User: The target is a DUF721 domain-containing protein: MALDFIINFDNQQSEIFTMSEDLHGKIFSTSTCWKSLKQLKRIRDYYTVNVVFNASNLAILITDLTQIMSQIENFTPELQRIIITLKQKNIKQLRVTGD

The starting binder is an antibody Fv: VH: QVQLVQSGAEVKKPGSSVKVSCKASGYNFDSHFLSWVRQAPGQGLEWIGGIIPLIDFTNYNAKFQGRVTITVDKSTTTAYMELSSLRSEDTAVYFCARMLHEHDPISMSVWGQGTTVTVSS VL: DIQMTQSPSSLSASVGDRVTITCKASQSIDDDLAWYQQKPGKAPKFLIYAASNRASGVPDRFSGSGSGTDFTLTISSLQPEDFATYFCQQGYELPFTFGQGTKLEIK

Co-folded model of the target and the binder:
């Protein structure tokens, strides 16, 4: 299946989207520096991940994702859409969970 | 070689603004988080904010929210930090620093030489 | 905000001494800690990343340890060029925060 990204906003609204298994695999491959990316590595364990990011460490996750984007052989529209979605204003928290 | 070269010292009056520049070279400017940090005389270091140029993603320390603006000119690989409504306690050395390191993206691996900003009446 | 508290604020030591500087975080930051050295009138110099890894060109006498909330920088045998102020910095979340500094002076 896919990783679930659950955004909760300051106004109590939420948004749910997914990261595909294929993109996750490209990110956590031997061809990227994922092991050094402190917030991104928290979502490495696809089936057991259940991680909460507050607004402050979400910013670091976005930085990590931008670093990985430069290391993926083909620029993936999916990763770009995830980054755009996470850049939205007034995010209170992000939960990432695998199923 | 990675280098960050900052603009010269500034003397400002209270209530005015200052804009400090940071010219980057020797790395991919667009993809690295670039931070601004200040140090008041005889004091510690304080993170002001930062930017990822590629995606125009800015973050500010809430302490400075509303008074600081961080921008870039990608064509000249130059970052800017503008601090408005200056007070005497804004007297400090202002540094730019590149955050991303090949082994640790949260470390400030390369620093500019610093820009002294003095706020006095 | 995550507060970083360094101990001691200053210390005096002689060349050849072993010194230990500590840094305590107000919450767990895993190993997301860096150490910097700063000499008067200069920008900070990157020393240690991820709590225990020396930056390129940093001598073996510098070592870092710790995880969670308690971290230590050790200089095993002080050299004349090591008299400086040392800062820790957490990178776990924004805003990035620094310890208040430890000034290491010659006795």
């Amino acid at each position: 299946m896919a990783l679930d990204f659950i955004i909760n906003f300051d106004n109590q609204q939420s948004e749910i989207f997914t990261m595909s298994e294929d993109l996750h695999g490209k990110i956590f491959s031997t061809s990227t520096c994922w092991k050094s990316l402190k917030q991104l590595k928290r979502i490495r364990d696809y089936y057991t991940v259940n991680v909460v990011f507050n607004a402050s460490n979400l910013a670091i996750l976005i930085t990590d994702l931008t670093q990985i984007m430069s290391q993926i052989e083909n620029f993936t529209p999916e990763l770009q859409r995830i980054i755009i979605t996470l850049k939205q204003k007034n995010i209170k928290q992000l939960r990432v969970t695998g199923d | 070689q990675v280098q960050l070269v900052q603009s010269g010292a500034e003397v400002k009056k209270p209530g005015s603004s200052v804009k400090v520049s940071c010219k980057a070279s020797g790395y991919n400017f667009d993809s690295h988080f670039l931070s601004w940090v200040r140090q008041a005389p005889g004091q510690g270091l304080e993170w002001i904010g930062g930017i990822i140029p590629l995606i125009d993603f800015t973050n500010y320390n809430a302490k400075f929210q509303g008074r600081v603006t961080i921008t870039v000119d990608k064509s000249t690989t130059t970052a800017y930090m503008e601090l408005s409504s200056l007070r005497s306690e804004d007297t400090a050395v202002y540094f730019c620093a590149r955050m991303l390191h090949e082994h640790d993206p949260i470390s400030m691996s390369v620093w500019g030489q610093g820009t002294t900003v003095t706020v006095s009446s | 905000d995550i507060q970083m508290t360094q101990s001691p604020s200053s210390l005096s030591a002689s060349v050849g001494d072993r010194v230990t500087i500590t840094c305590k975080a107000s919450q767990s930051i895993d190993d997301d800690l860096a150490w910097y050295q700063q000499k008067p009138g200069k920008a900070p110099k990157f020393l240690i990343y991820a709590a225990s890894n020396r930056a390129s060109g940093v001598p073996d006498r510098f070592s870092g340890s710790g995880s969670g909330t308690d971290f230590t920088l050790t200089i095993s045998s002080l050299q004349p060029e090591d008299f400086a102020t040392y800062f820790c910095q957490q990178g776990y979340e924004l805003p990035f925060t620094f310890g208040q500094g430890t000034k290491l002076e010659i006795k």

Where does it sit?

Reply: Structures and outcomes here all come from computer prediction, not from an assay. HC and LC mark the binder's heavy and light chains, each numbered sequentially.

The site is mostly helical. In CDR-H2, HC I52, L54, I55 and F57 cover target A59, I62, T63, T66, I83 and K87, while CDR-H3 reaches target S36, L37 and Q67. LC D31 and D32 form salt bridges with target K38, and CDR-L3 meets target Q39, S56 and A59.

User: HC S31 in CDR-H1 grazes target Q67. Is HC S31→N deleterious to binding?

Reply: No, it is predicted to be neutral. Asparagine hydrogen-bonds to target S70, but the salt bridge from LC D32 to target K38 disappears, perhaps offsetting that gain. The starting design remains the parent sequence, on which candidates are built.

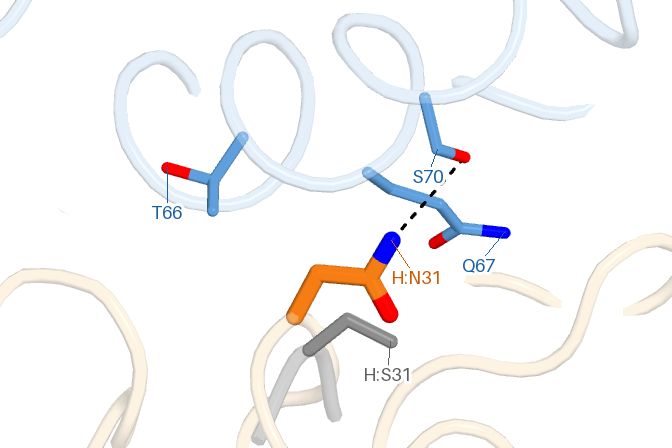
HC S31→N is shown near target T66, Q67 and S70, with the old side chain gray, the new one orange and target residues blue. Each close-up shows one of several predicted models, with close polar atoms joined by dashes; the text follows the consensus of the predictions, so the two can differ.

User: HC L54 rests on target T66, and LC D31 pairs with target K38. How does binding shift, if at all, with HC L54→K plus LC D31→E?

Reply: Predicted binding shifts sharply downward, so neither is kept. No reliable pose emerges. A charge replacing a hydrophobic contact could be responsible, as could a longer acid fitting the salt bridge poorly.

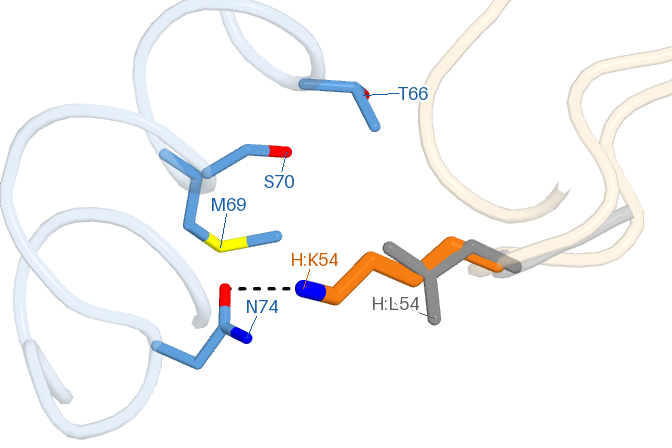
HC L54→K is shown with target T66, M69, S70 and N74.

User: HC H103 in CDR-H3 brushes target S36, and LC E93 in CDR-L3 lies against target S56. Should HC H103→Q with LC E93→L bind worse than the parent sequence?

Reply: Yes, far worse in the prediction, and both are dropped. The candidate's placement is uncertain, so contacts cannot explain the loss.

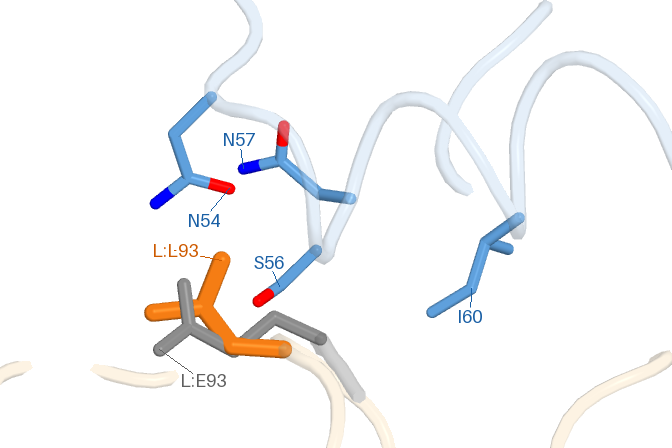
LC E93→L is overlaid on the parent sequence's pose, beside target N54, S56, N57 and I60.

User: HC H32 in CDR-H1 has no stable target contact, and LC F96 in CDR-L3 just reaches target I60. Would HC H32→Y with LC F96→Y be affinity-maturing?

Reply: No, the pair greatly erodes predicted affinity and is discarded. There is no dependable pose. A hydroxyl beside hydrophobic target I60 might be costly, but this candidate cannot separate the substitutions.

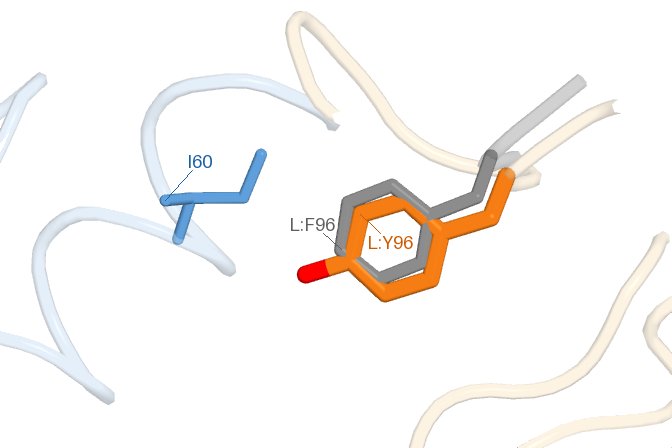
LC F96→Y is shown beside target I60.

User: HC I52 sits against target T63 and T66. Is HC I52→V likely to hurt the interaction?

Reply: No, the modelled interaction stays about the same. Valine touches the same threonines, suggesting that a smaller branched hydrophobic side chain suffices. The parent sequence keeps isoleucine.

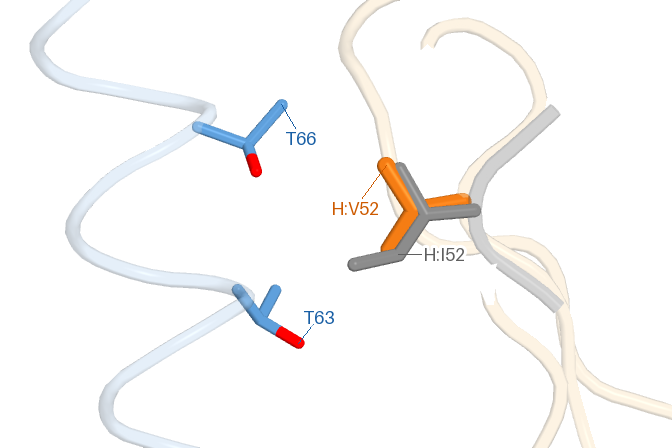
HC I52→V is shown with target T63 and T66.

User: HC P105 in CDR-H3 contacts target S36 and L37. Is HC P105→G deleterious?

Reply: No, it is computed to be neutral, and is not adopted. Glycine loses those contacts, while HC H101 gains hydrogen bonds to target S36, including its backbone. A more flexible loop may compensate by rearranging.

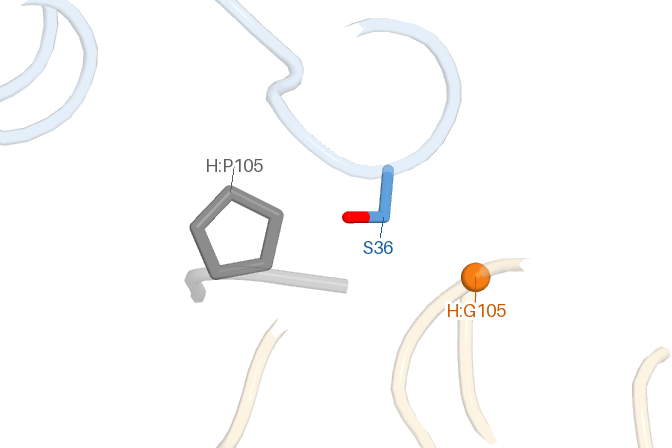
HC P105→G is shown near target S36, with the old binder overlaid on the new pose.

User: HC L100 in CDR-H3 leans on target Q67. LC L94 touches target S56 and A59, with a backbone hydrogen bond to that serine. How does binding shift with HC L100→S and LC L94→Y?

Reply: It falls steeply in the prediction, so both leucines stay. With no trustworthy pose, lost hydrophobic packing from serine and crowding from tyrosine are only possibilities.

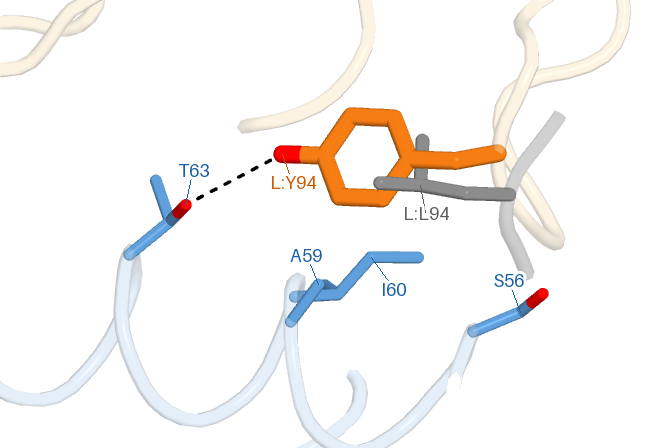
LC L94→Y is shown with target S56, A59, I60 and T63.

User: Should LC E93→S, replacing the glutamate against target S56, bind worse than the parent sequence?

Reply: Yes, it is expected to bind worse and is set aside. Its pose is unresolved, but serine may be too short to preserve the packing.

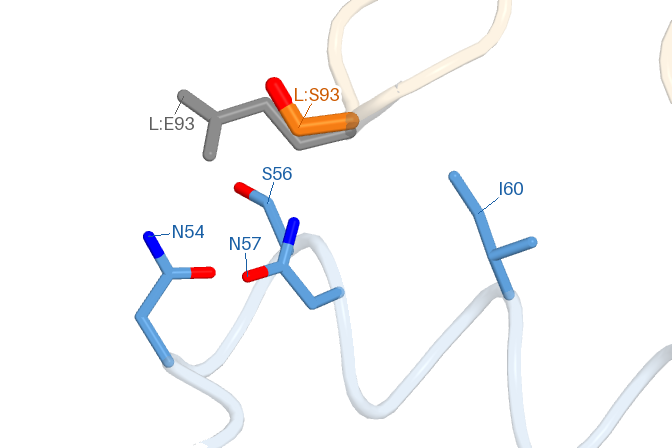
LC E93→S is shown with target N54, S56, N57 and I60.

User: Would HC I52→Q, at the contact with target T63 and T66, mature affinity together with LC E93→T, at the contact with target S56?

Reply: No, predicted affinity erodes, and the parent sequence stands. The candidate has no reliable placement. Glutamine may be too polar for its patch, or threonine too short for its own.

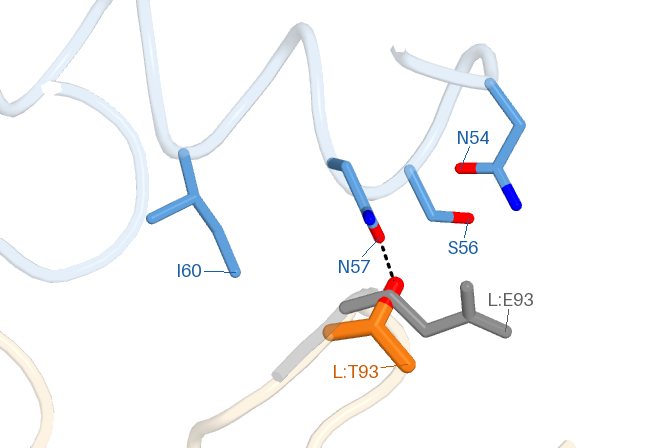
LC E93→T is shown with target N54, S56, N57 and I60.

User: Neither HC N28 in CDR-H1 nor HC H101 in CDR-H3 consistently touches the target. Are HC N28→T and H101→P together likely to hurt?

Reply: No, they are predicted to help, and both enter the parent sequence. Neither new residue makes a stable target contact, though LC L94 now packs against target I60. Proline might restrain the loop favorably, but the contacts do not reveal which substitution matters.

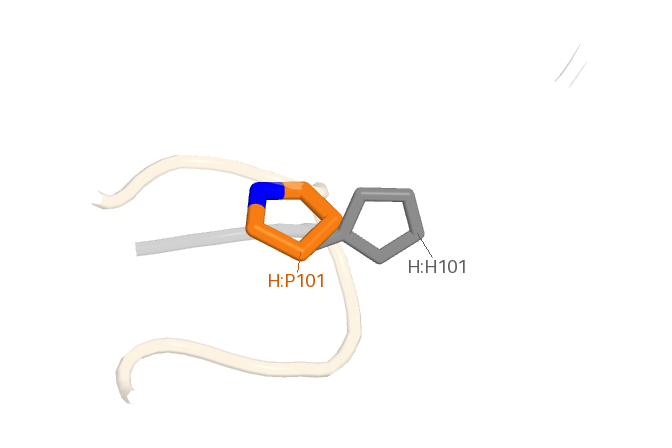
HC H101→P is shown with no target residue close enough to draw.

User: HC F57 lies against target A59, I62 and K87, and HC I106 in CDR-H3 skims target I60. Is HC F57→Y with I106→L deleterious?

Reply: No, the pair is neutral in the prediction and is not retained. Tyrosine keeps the ring's contacts, leucine has no lasting contact, and LC Y92 gains packing against target Q39. Either aromatic ring seems to suit this patch.

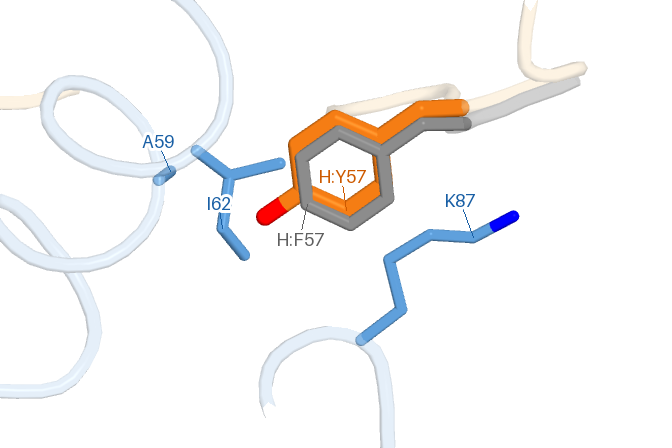
HC F57→Y is shown with target A59, I62 and K87.

User: HC I52 still meets target T63 and T66, and HC I106 grazes target I60. How does binding shift with HC I52→V plus I106→H?

Reply: Predicted binding shifts upward, making this the parent sequence. Valine keeps the threonine contacts, histidine makes no steady contact, and HC E102 gains a hydrogen bond to target Q67. Valine alone is neutral in the starting design, so histidine may act indirectly, though the differing backgrounds leave that uncertain.

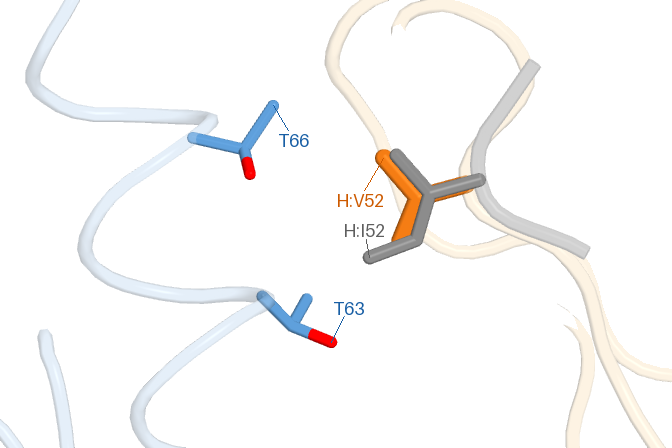
HC I52→V is shown beside target T63 and T66.

User: HC N59 in CDR-H2 lightly touches target A59, while LC D32 packs and forms a salt bridge with target K38. Should HC N59→D with LC D32→W bind worse than the parent sequence?

Reply: Yes, modelled binding is far worse, and neither is kept. No convincing pose emerges. Trading an acid for a bulky ring beside lysine could hurt, as could the new charge near target A59.

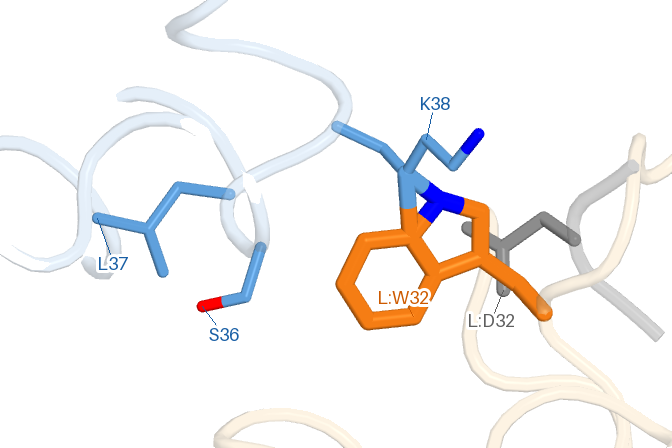
LC D32→W is shown with target S36, L37 and K38.

User: HC T28 has no stable target contact, and HC H32 now rests on target Q67. Would HC T28→N with H32→Y be affinity-maturing?

Reply: No, computed affinity stays flat, leaving the parent sequence unchanged. Asparagine brushes target S70, and tyrosine still meets target Q67, which loses its hydrogen bond with HC E102. Tolerance of this tyrosine hints that LC F96→Y is the costly member of the earlier pair, although the background differs.

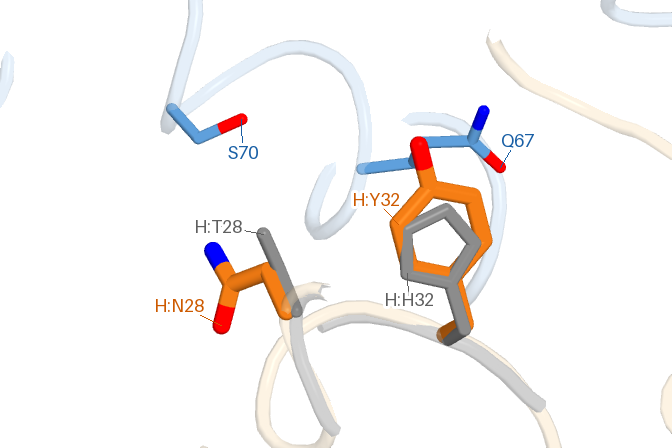
HC H32→Y and T28→N are shown with target Q67 and S70.

User: HC L100 now only grazes target K38 and T63. Is HC L100→Y likely to hurt?

Reply: No, the predicted interaction is about the same, and leucine stays. Tyrosine finds no consistent contact. The HC P101 backbone gains a hydrogen bond to target S36 while HC E102 loses its bond to target Q67, possibly an even trade.

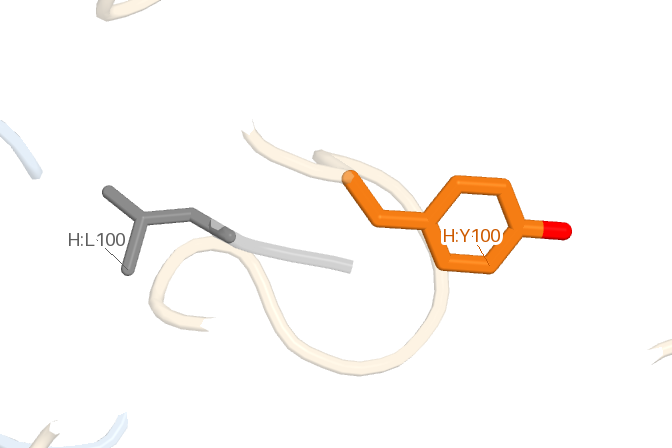
HC L100→Y is shown with the old binder overlaid on the new pose and no target residue near enough to draw.

User: HC P101 skims target S36 and K38. LC E93 now hydrogen-bonds to target N54 and lies against target S56 and N57. Is HC P101→N with LC E93→T deleterious?

Reply: Yes, it is predicted to be deleterious and is dropped. Asparagine grazes target Q67, and threonine hydrogen-bonds to the target N57 backbone. CDR-H3 gains contacts with target S36, L37 and I60 but loses the bond from HC E102 to target Q67. Also lost are LC D32's salt bridge with target K38 and LC L94's backbone bond with target S56. A looser light-chain grip may outweigh the gains, and either substitution could cause it.

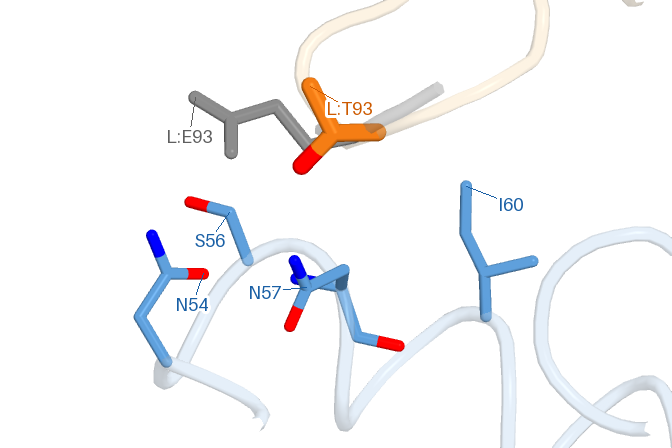
LC E93→T is shown beside target N54, S56, N57 and I60.

User: With LC E93 touching target N54, S56 and N57, how does binding shift for LC E93→Y?

Reply: It shifts upward in the prediction, and tyrosine joins the parent sequence. It packs against target S56 and N57 without the hydrogen bond to target N54. LC Y92 gains packing with target K38 and Q39, LC D31 takes over the target K38 salt bridge from LC D32, and LC L94 loses a backbone hydrogen bond to target S56. A broad ring may suit this surface better than a charge or a short side chain.

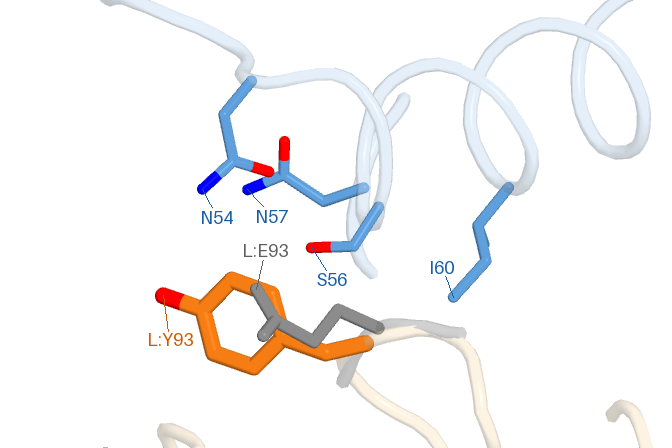
LC E93→Y is shown with target N54, S56, N57 and I60.

User: LC D32 still rests against target K38. Should LC D32→Q bind worse than the parent sequence?

Reply: Yes, it is expected to bind worse, so aspartate stays. Glutamine keeps the packing, but LC D31's salt bridge moves from target K38 to K41. LC Y92 trades target K38 for R42, and HC H32 gains contact with target Q67. The aspartate's charge may help position target K38 even without a direct salt bridge.

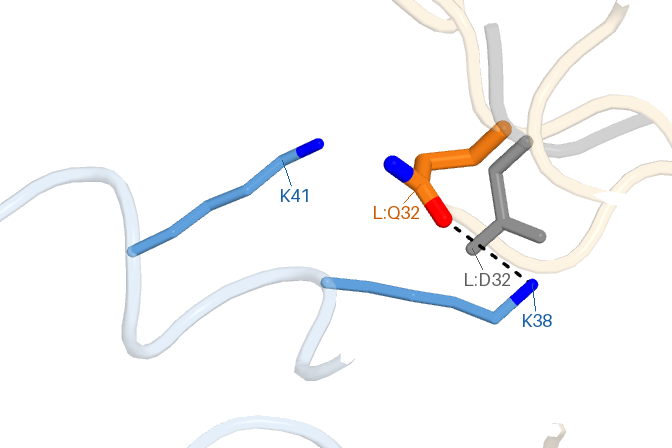
LC D32→Q is shown with target K38 and K41.

User: Which design comes out best overall?

Reply: The one carrying HC N28→T, I52→V, H101→P and I106→H with LC E93→Y. It is predicted to bind far better than the start, with a confidently modelled interface.

Its sequence is: VH: QVQLVQSGAEVKKPGSSVKVSCKASGYTFDSHFLSWVRQAPGQGLEWIGGIVPLIDFTNYNAKFQGRVTITVDKSTTTAYMELSSLRSEDTAVYFCARMLPEHDPHSMSVWGQGTTVTVSS VL: DIQMTQSPSSLSASVGDRVTITCKASQSIDDDLAWYQQKPGKAPKFLIYAASNRASGVPDRFSGSGSGTDFTLTISSLQPEDFATYFCQQGYYLPFTFGQGTKLEIK

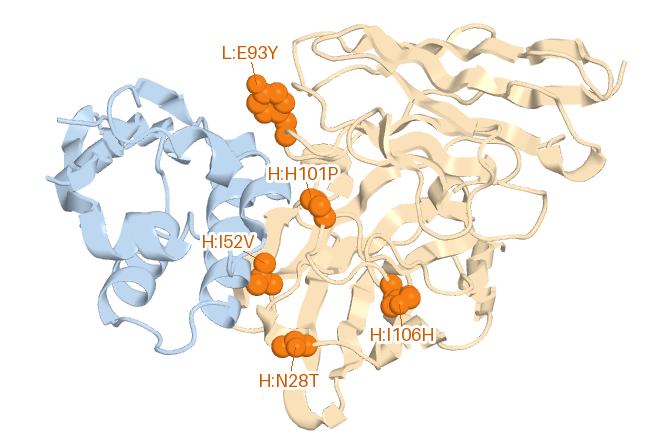
The final complex is shown with the target pale blue, the binder pale orange and side chains that differ from the start as orange spheres.

User: What does this target want from a binder?

Reply: The predictions favor hydrophobic packing on its helices. HC F33, V52 and L54 cover target T63 and T66, while HC I55 reaches target T66, I83 and K87, with a backbone hydrogen bond to that lysine. HC position 52 accepts valine or isoleucine, and HC position 57 appears to take phenylalanine or tyrosine against target A59, I62 and K87.

On the light chain, they favor aspartates at LC 31 and 32 beside target K38, LC Y92 against target K38 and Q39, tyrosine at LC 93 over target S56 and N57, and LC L94 against target I60. HC F33, HC I55 and LC Y92 are never varied, so their roles rest on contacts alone. CDR-H3 tolerates several substitutions and may contribute mainly through its shape.

The predictions argue against serine at LC 93 and against giving up the acid at LC 32. Polar replacements at HC 52 or 54, threonine or leucine at LC 93, and tyrosine at LC 94 or 96 also look risky, though each appears only alongside another substitution.